The target is a nuclear transport factor 2 family protein from Acidimicrobiales.

Target sequence: MDAPNPEVTQAVVDRVLIDSLQRAYADGVTRRSWGDVASLFLPDATVSLDLVTRPSIELDGPDAIVGFIGPAVDDFEFFEFAIVNSYVDLWPGADPTLATSRVFMCELRVPRGSKERSDAFGRYDDTYRKVDGTWRIASRRYRSLARFPDGTIHPFGG

Starting binder sequence: MGRLRFRELSRKITPERFERAKEAFRSLFPEPDEPVEVLVFRVRDREGKPYLVAKQTKSPLTGERRAVLIDPETGEYREVPAEEYSPY

All structures and binding outcomes here are computer predictions, not measurements.

Problem: The starting binder is the template. What happens with valine in place of both Leu39 and Arg44?

Solution: Predicted binding is essentially unchanged, and the template stays. The shorter Val39 loses touch with the target's Phe68. Val44 keeps the strand's backbone hydrogen bond to the target's Ser56, which needs no particular side chain, and leans against its Glu58.

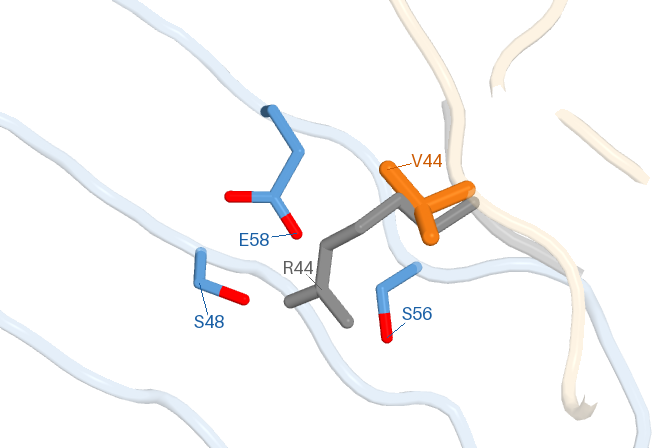
Valine in place of Arg44 near the target's Ser48, Ser56 and Glu58, with the old side chain gray, the new one orange and target residues blue. These views use one predicted model apiece and draw its polar contacts as dashes; the description keeps to bonds found in a majority of the models.

Problem: How does a candidate fare with arginine in place of Lys55 and aspartate in place of Glu83?

Solution: It draws level in the prediction and is not adopted. Both mutations preserve charge. Strand residue 55 still only grazes the target's Phe68, and loop residue 83 still hydrogen-bonds through its backbone to the target's Arg54.

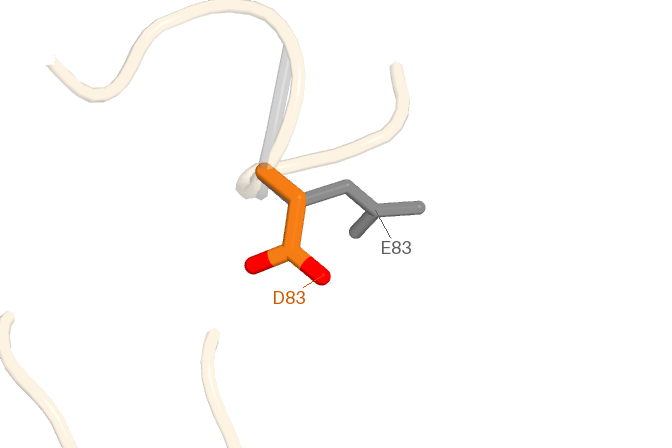
Aspartate in place of Glu83, with no target residue near enough to draw.

Problem: What follows from alanine in place of Phe41 and lysine in place of Glu83?

Solution: The modelled interaction gets much weaker, so the template stands. From its strand, Phe41 covers the target's hydrophobic Ile57 and Phe68, which alanine cannot reach. Lys83 keeps the backbone bond but brings positive charge near the target's Arg54. Elsewhere, the binder's Ser10 loses its hydrogen bond to the target's Asp60. Losing the ring is a plausible cause, though neither mutation is tested alone.

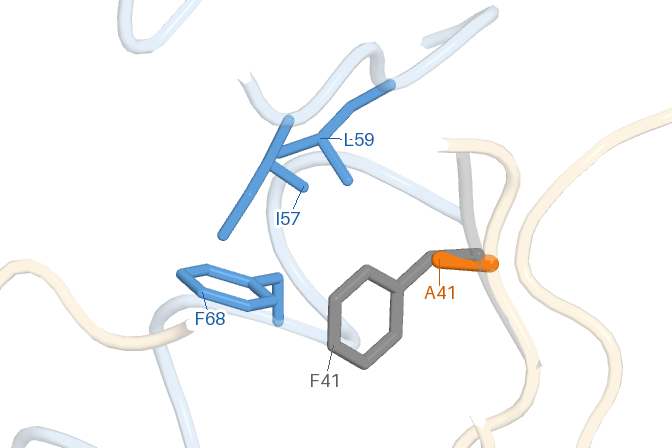
Alanine in place of Phe41, with the target's Ile57, Leu59 and Phe68.

Problem: What is the effect of lysine in place of Arg11 and aspartate in place of Pro87?

Solution: The candidate comes out ahead in the prediction and becomes the template. Lys11 gives up a marginal contact with the target's Pro43. In the binder's tail, Asp87 loses proline's contact with the target's Ala72 but retains those with Phe68 and Arg147. The binder's Tyr88 gains a backbone hydrogen bond to that same arginine. An acidic, more flexible tail may suit this basic patch.

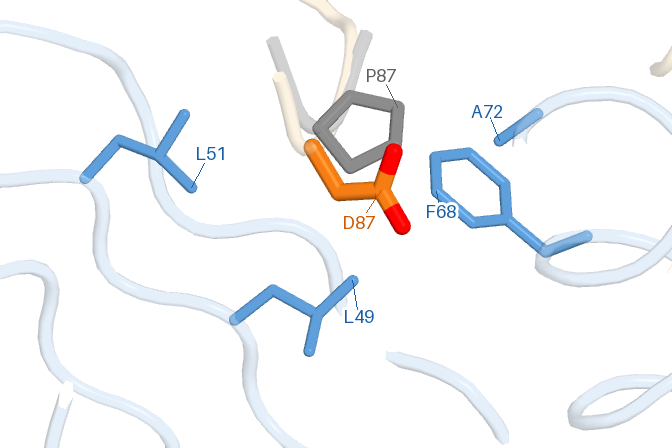
Aspartate in place of Pro87, with the target's Leu49, Leu51, Phe68 and Ala72.

Problem: Does arginine in place of Lys11, on its own, matter?

Solution: The predicted effect is neutral, and lysine stays. Arginine merely brushes the target's Pro43 again. Since undoing this mutation costs nothing evident, the previous gain points to Asp87.

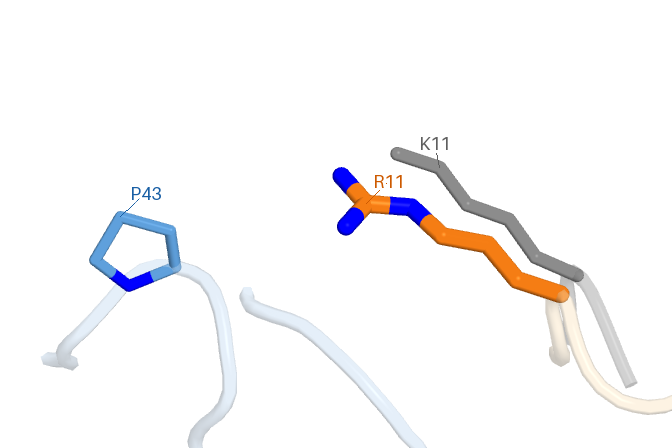
Arginine in place of Lys11, with the target's Pro43.

Problem: What does tyrosine in place of Lys55 do?

Solution: It is predicted to improve binding and joins the template. Lysine only skims the target's Phe68, and tyrosine has no lasting target contact, so the benefit seems indirect. The binder's Leu39 now meets Phe68, while its Glu84 and Asp87 gain backbone hydrogen bonds to the target's Arg54. Tyrosine suits strands and may steady the fold.

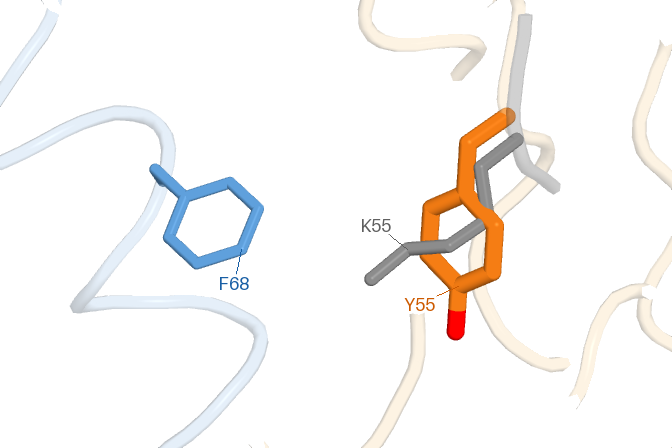
Tyrosine in place of Lys55, with the target's Phe68.

Problem: And tryptophan in place of Tyr51, on the same strand?

Solution: The modelled interaction holds steady, and Tyr51 remains. Neither ring engages the target consistently here, so the extra bulk has no evident use.

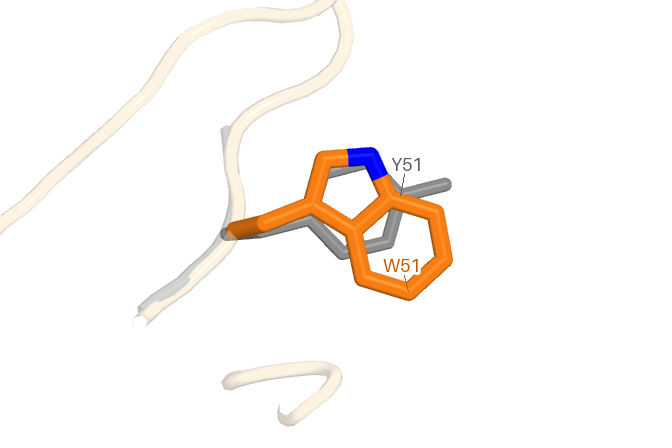
Tryptophan in place of Tyr51, with no target residue within drawing range.

Problem: What comes of glutamine in place of Glu8 together with arginine in place of Lys11?

Solution: The predicted effect is negative, and the template is retained. Strand residue 8 has no regular target contact in either form. Arg11 trades lysine's hydrogen bond to the backbone of the target's Pro43 for glancing contacts. Far away, the binder's Tyr88 slips off the target's Leu51 and Arg54, and its Asp87 approaches the target's like-charged Glu107. The local contacts do not explain that shift.

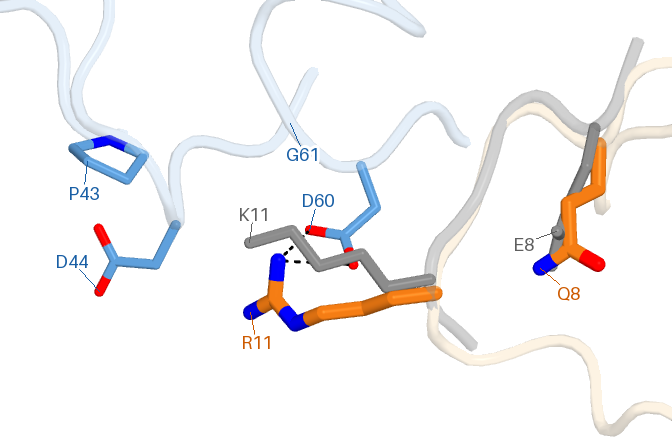
Arginine in place of Lys11 and glutamine in place of Glu8, with the target's Pro43, Asp44, Asp60 and Gly61.

Problem: What if arginine in place of Lys11 comes with glutamate in place of Leu69?

Solution: The modelled interaction gets stronger, and both mutations enter the template. Arg11 exchanges the bond to the target's Pro43 for contact with its Asp44, while strand residue 69 stays out of the interface. The binder's Leu9 gains a backbone hydrogen bond with the target's Asp60, and its Arg42 a salt bridge with the target's Glu58. Arg11 alone was neutral on an earlier template, which hints at an indirect role for Glu69 without establishing it.

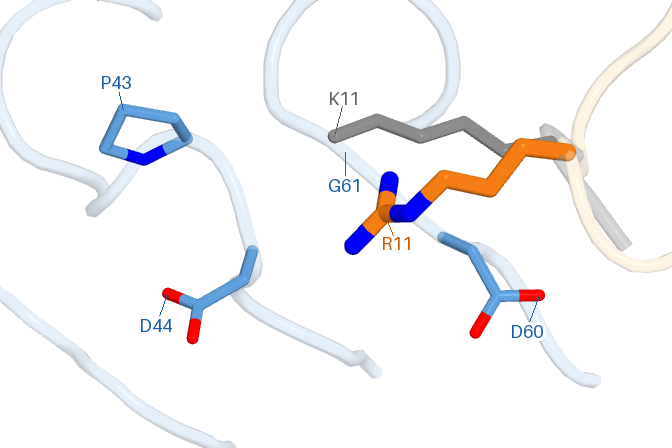
Arginine in place of Lys11, with the target's Pro43, Asp44, Asp60 and Gly61.

Problem: What happens at the end of the tail with arginine in place of Tyr88?

Solution: This candidate comes out far behind in the prediction and is dropped. Tyr88 nestles among the target's Leu49, Leu51, Arg54, Pro55, Ile57 and Phe68, and hydrogen-bonds to the backbone of Pro55. Arginine holds none of these contacts. A positive side chain is probably a poor match for a largely hydrophobic pocket bordered by arginines.

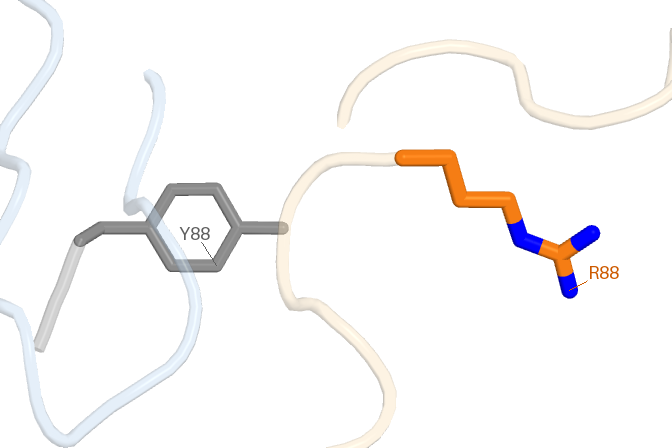
Arginine in place of Tyr88, with the old binder overlaid on the new pose and no target residue close enough to show.

Problem: How do valine in place of Ser10 and tyrosine in place of Glu84 affect the prediction?

Solution: They are predicted to impair binding greatly, and neither is kept. Ser10 hydrogen-bonds to the target's Asp60, which valine, lacking a hydroxyl, cannot do. The binder's nearby Lys12 also loses its salt bridge to Asp60. Tyr84 preserves the backbone bond to the target's Arg54 but removes a negative charge. The visible damage centres on Asp60, though either mutation could contribute.

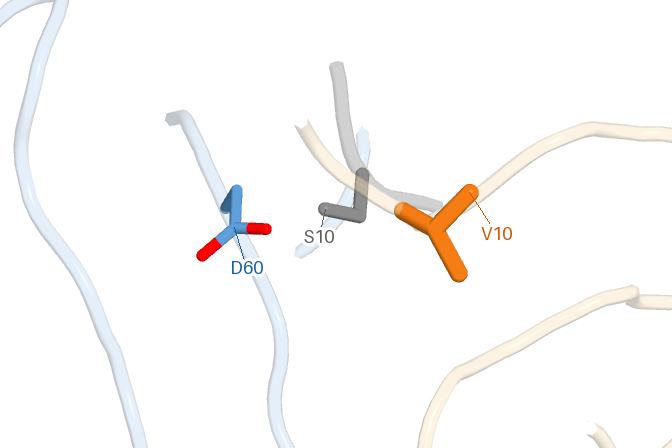
Valine in place of Ser10, with the target's Asp60.

Problem: What about proline in place of Asp87 and leucine in place of Tyr88?

Solution: The predicted effect is strongly negative, leaving the template as it is. By now Asp87 forms salt bridges with the target's Arg109 and Arg147, which uncharged proline cannot replace. Leu88 abandons the tyrosine's pocket, and the tail lies instead against the target's Ala72, Asp75 and Phe76, much as in the starting binder. Both losses probably matter.

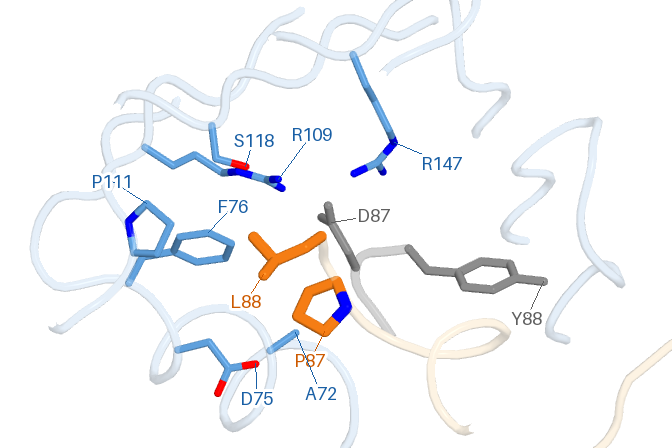
Proline in place of Asp87 and leucine in place of Tyr88, the old binder overlaid on the new pose, with the target's Ala72, Asp75, Phe76, Arg109, Pro111, Ser118 and Arg147.

Problem: Where does a candidate land with histidine in place of Ser10 and serine in place of Tyr88?

Solution: It lands far behind in the prediction and is set aside. The model cannot place it reliably on the target, so its contacts are unknown. Presumably serine is too small for the pocket, and histidine may not reproduce Ser10's bond to the target's Asp60.

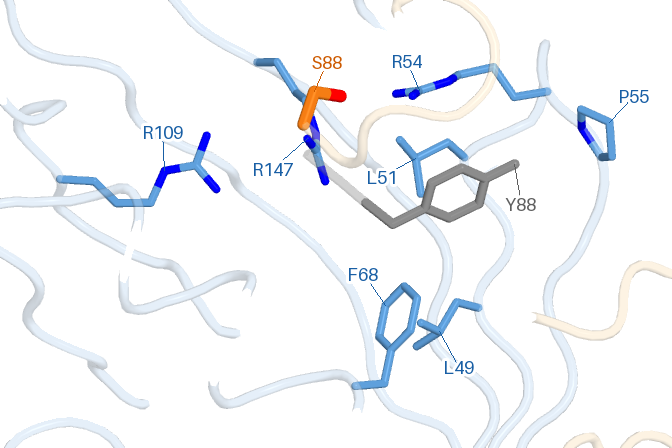
Serine in place of Tyr88, the candidate overlaid on the template's pose, with the target's Leu49, Leu51, Arg54, Pro55, Phe68, Arg109 and Arg147.

Problem: What results from glutamine in place of Val43 and methionine in place of Tyr88?

Solution: The modelled interaction weakens sharply, and the template stays. On the binder's strand, Gln43 keeps valine's contact with the target's Pro55 and adds a hydrogen bond to its backbone. Met88 reaches the target's Leu51, Ile57 and Phe68, but lacks tyrosine's breadth and hydroxyl. The binder's Glu83, Ser86 and Asp87 all let go of the target's Arg54. Hydrophobicity alone seems insufficient at position 88, although Gln43 may share the blame.

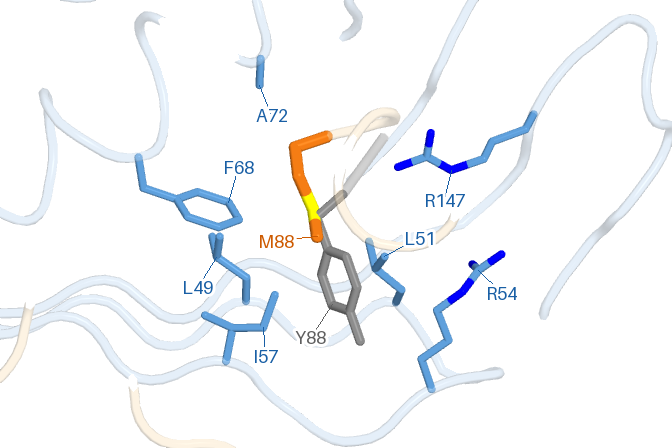
Methionine in place of Tyr88, with the target's Leu49, Leu51, Arg54, Ile57, Phe68, Ala72 and Arg147.

Problem: What is expected from lysine in place of both Leu9 and Glu83?

Solution: The pair is predicted to impair binding and is not carried forward. From its loop, Leu9 rests against the target's Leu59, Ala64 and Phe68. Lysine shifts to the target's Asp63 and Ala64 and loses the backbone bond with Asp60, perhaps because its charge disfavors the hydrophobic patch. Lys83 again keeps its backbone bond, but its charge reversal cannot be ruled out as a cause.

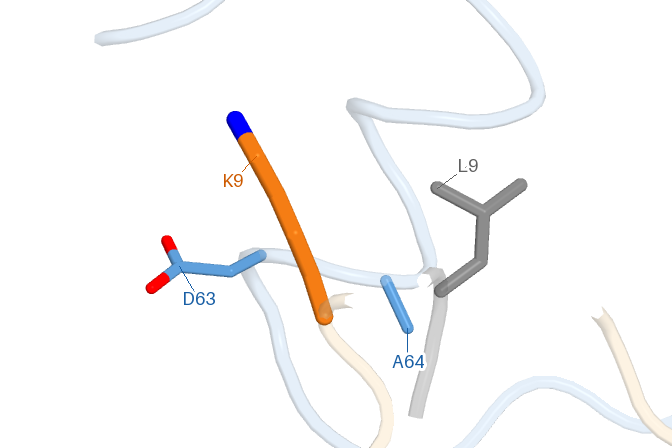
Lysine in place of Leu9, the old binder overlaid on the new pose, with the target's Asp63 and Ala64.

Problem: What does alanine in place of Ser86 change?

Solution: It makes no appreciable difference to predicted binding, and serine stays. This tail residue holds the target's Arg54 through its backbone, so the hydroxyl appears dispensable.

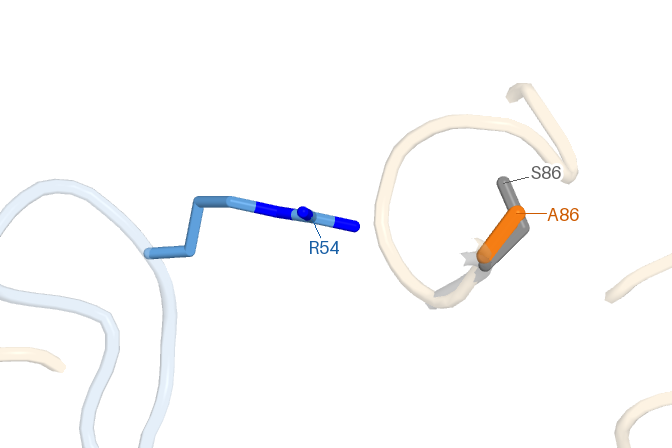
Alanine in place of Ser86, with the target's Arg54.

Problem: What happens with phenylalanine in place of Leu9 and lysine in place of Arg46?

Solution: Predicted binding falls steeply, and the template is unchanged. Phe9 touches the target's Ala64, Gly67 and Phe68 but loses Leu59 and the backbone bond with Asp60, so the ring may be too bulky. In another loop, Arg46 hydrogen-bonds to the backbone of the target's Val52 and lies against its Thr53, and lysine does neither. The two costs cannot be separated.

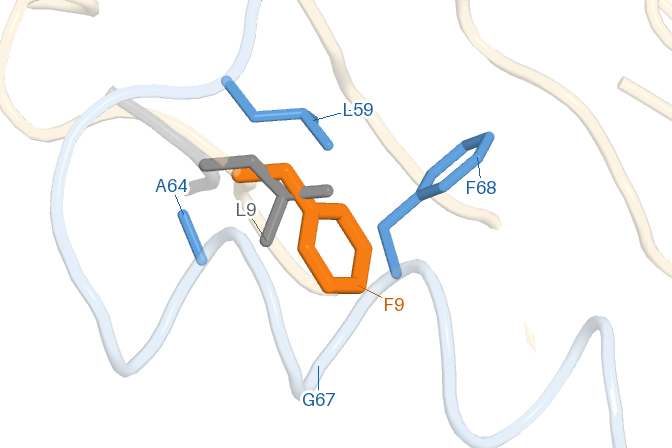
Phenylalanine in place of Leu9, with the target's Leu59, Ala64, Gly67 and Phe68.

The best design overall comes out far ahead of the start in the prediction, with a confidently modelled interface. It carries tyrosine in place of Lys55, glutamate in place of Leu69 and aspartate in place of Pro87.

Final sequence: MGRLRFRELSRKITPERFERAKEAFRSLFPEPDEPVEVLVFRVRDREGKPYLVAYQTKSPLTGERRAVEIDPETGEYREVPAEEYSDY

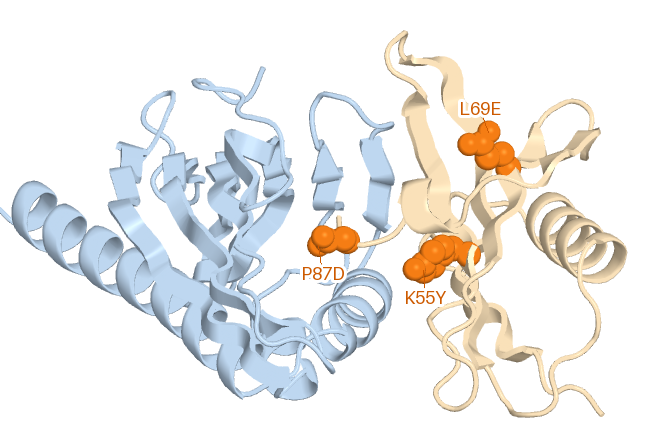
The final complex, with the target pale blue, the binder pale orange and side chains that differ from the start as orange spheres.

The predictions favor a binder whose tail pairs an acidic Asp87, facing the target's Arg109 and Arg147, with Tyr88, whose ring and hydroxyl suit the pocket around the target's Leu49, Leu51 and Pro55. They also favor hydrophobic cover for the target's Ile57, Leu59 and Phe68 from the binder's Leu9 and Phe41. The binder's Arg42 and Arg44 pair their strand with the target's Ser56 and Glu58, its Ser10 and Lys12 offer a small hydrogen-bond donor and a positive charge to the target's Asp60, and its Arg46 reaches the target's Val52. Tyr55 appears to help indirectly.

Binder positions that bond mainly through the backbone tolerate some change, as with Val44, Asp83 and Ala86. The predictions argue most firmly against replacing Tyr88. On the evidence of paired mutations, they also discourage shrinking Phe41, putting charge or bulk at position 9, replacing Ser10 or Arg46, and removing negative charge from the tail.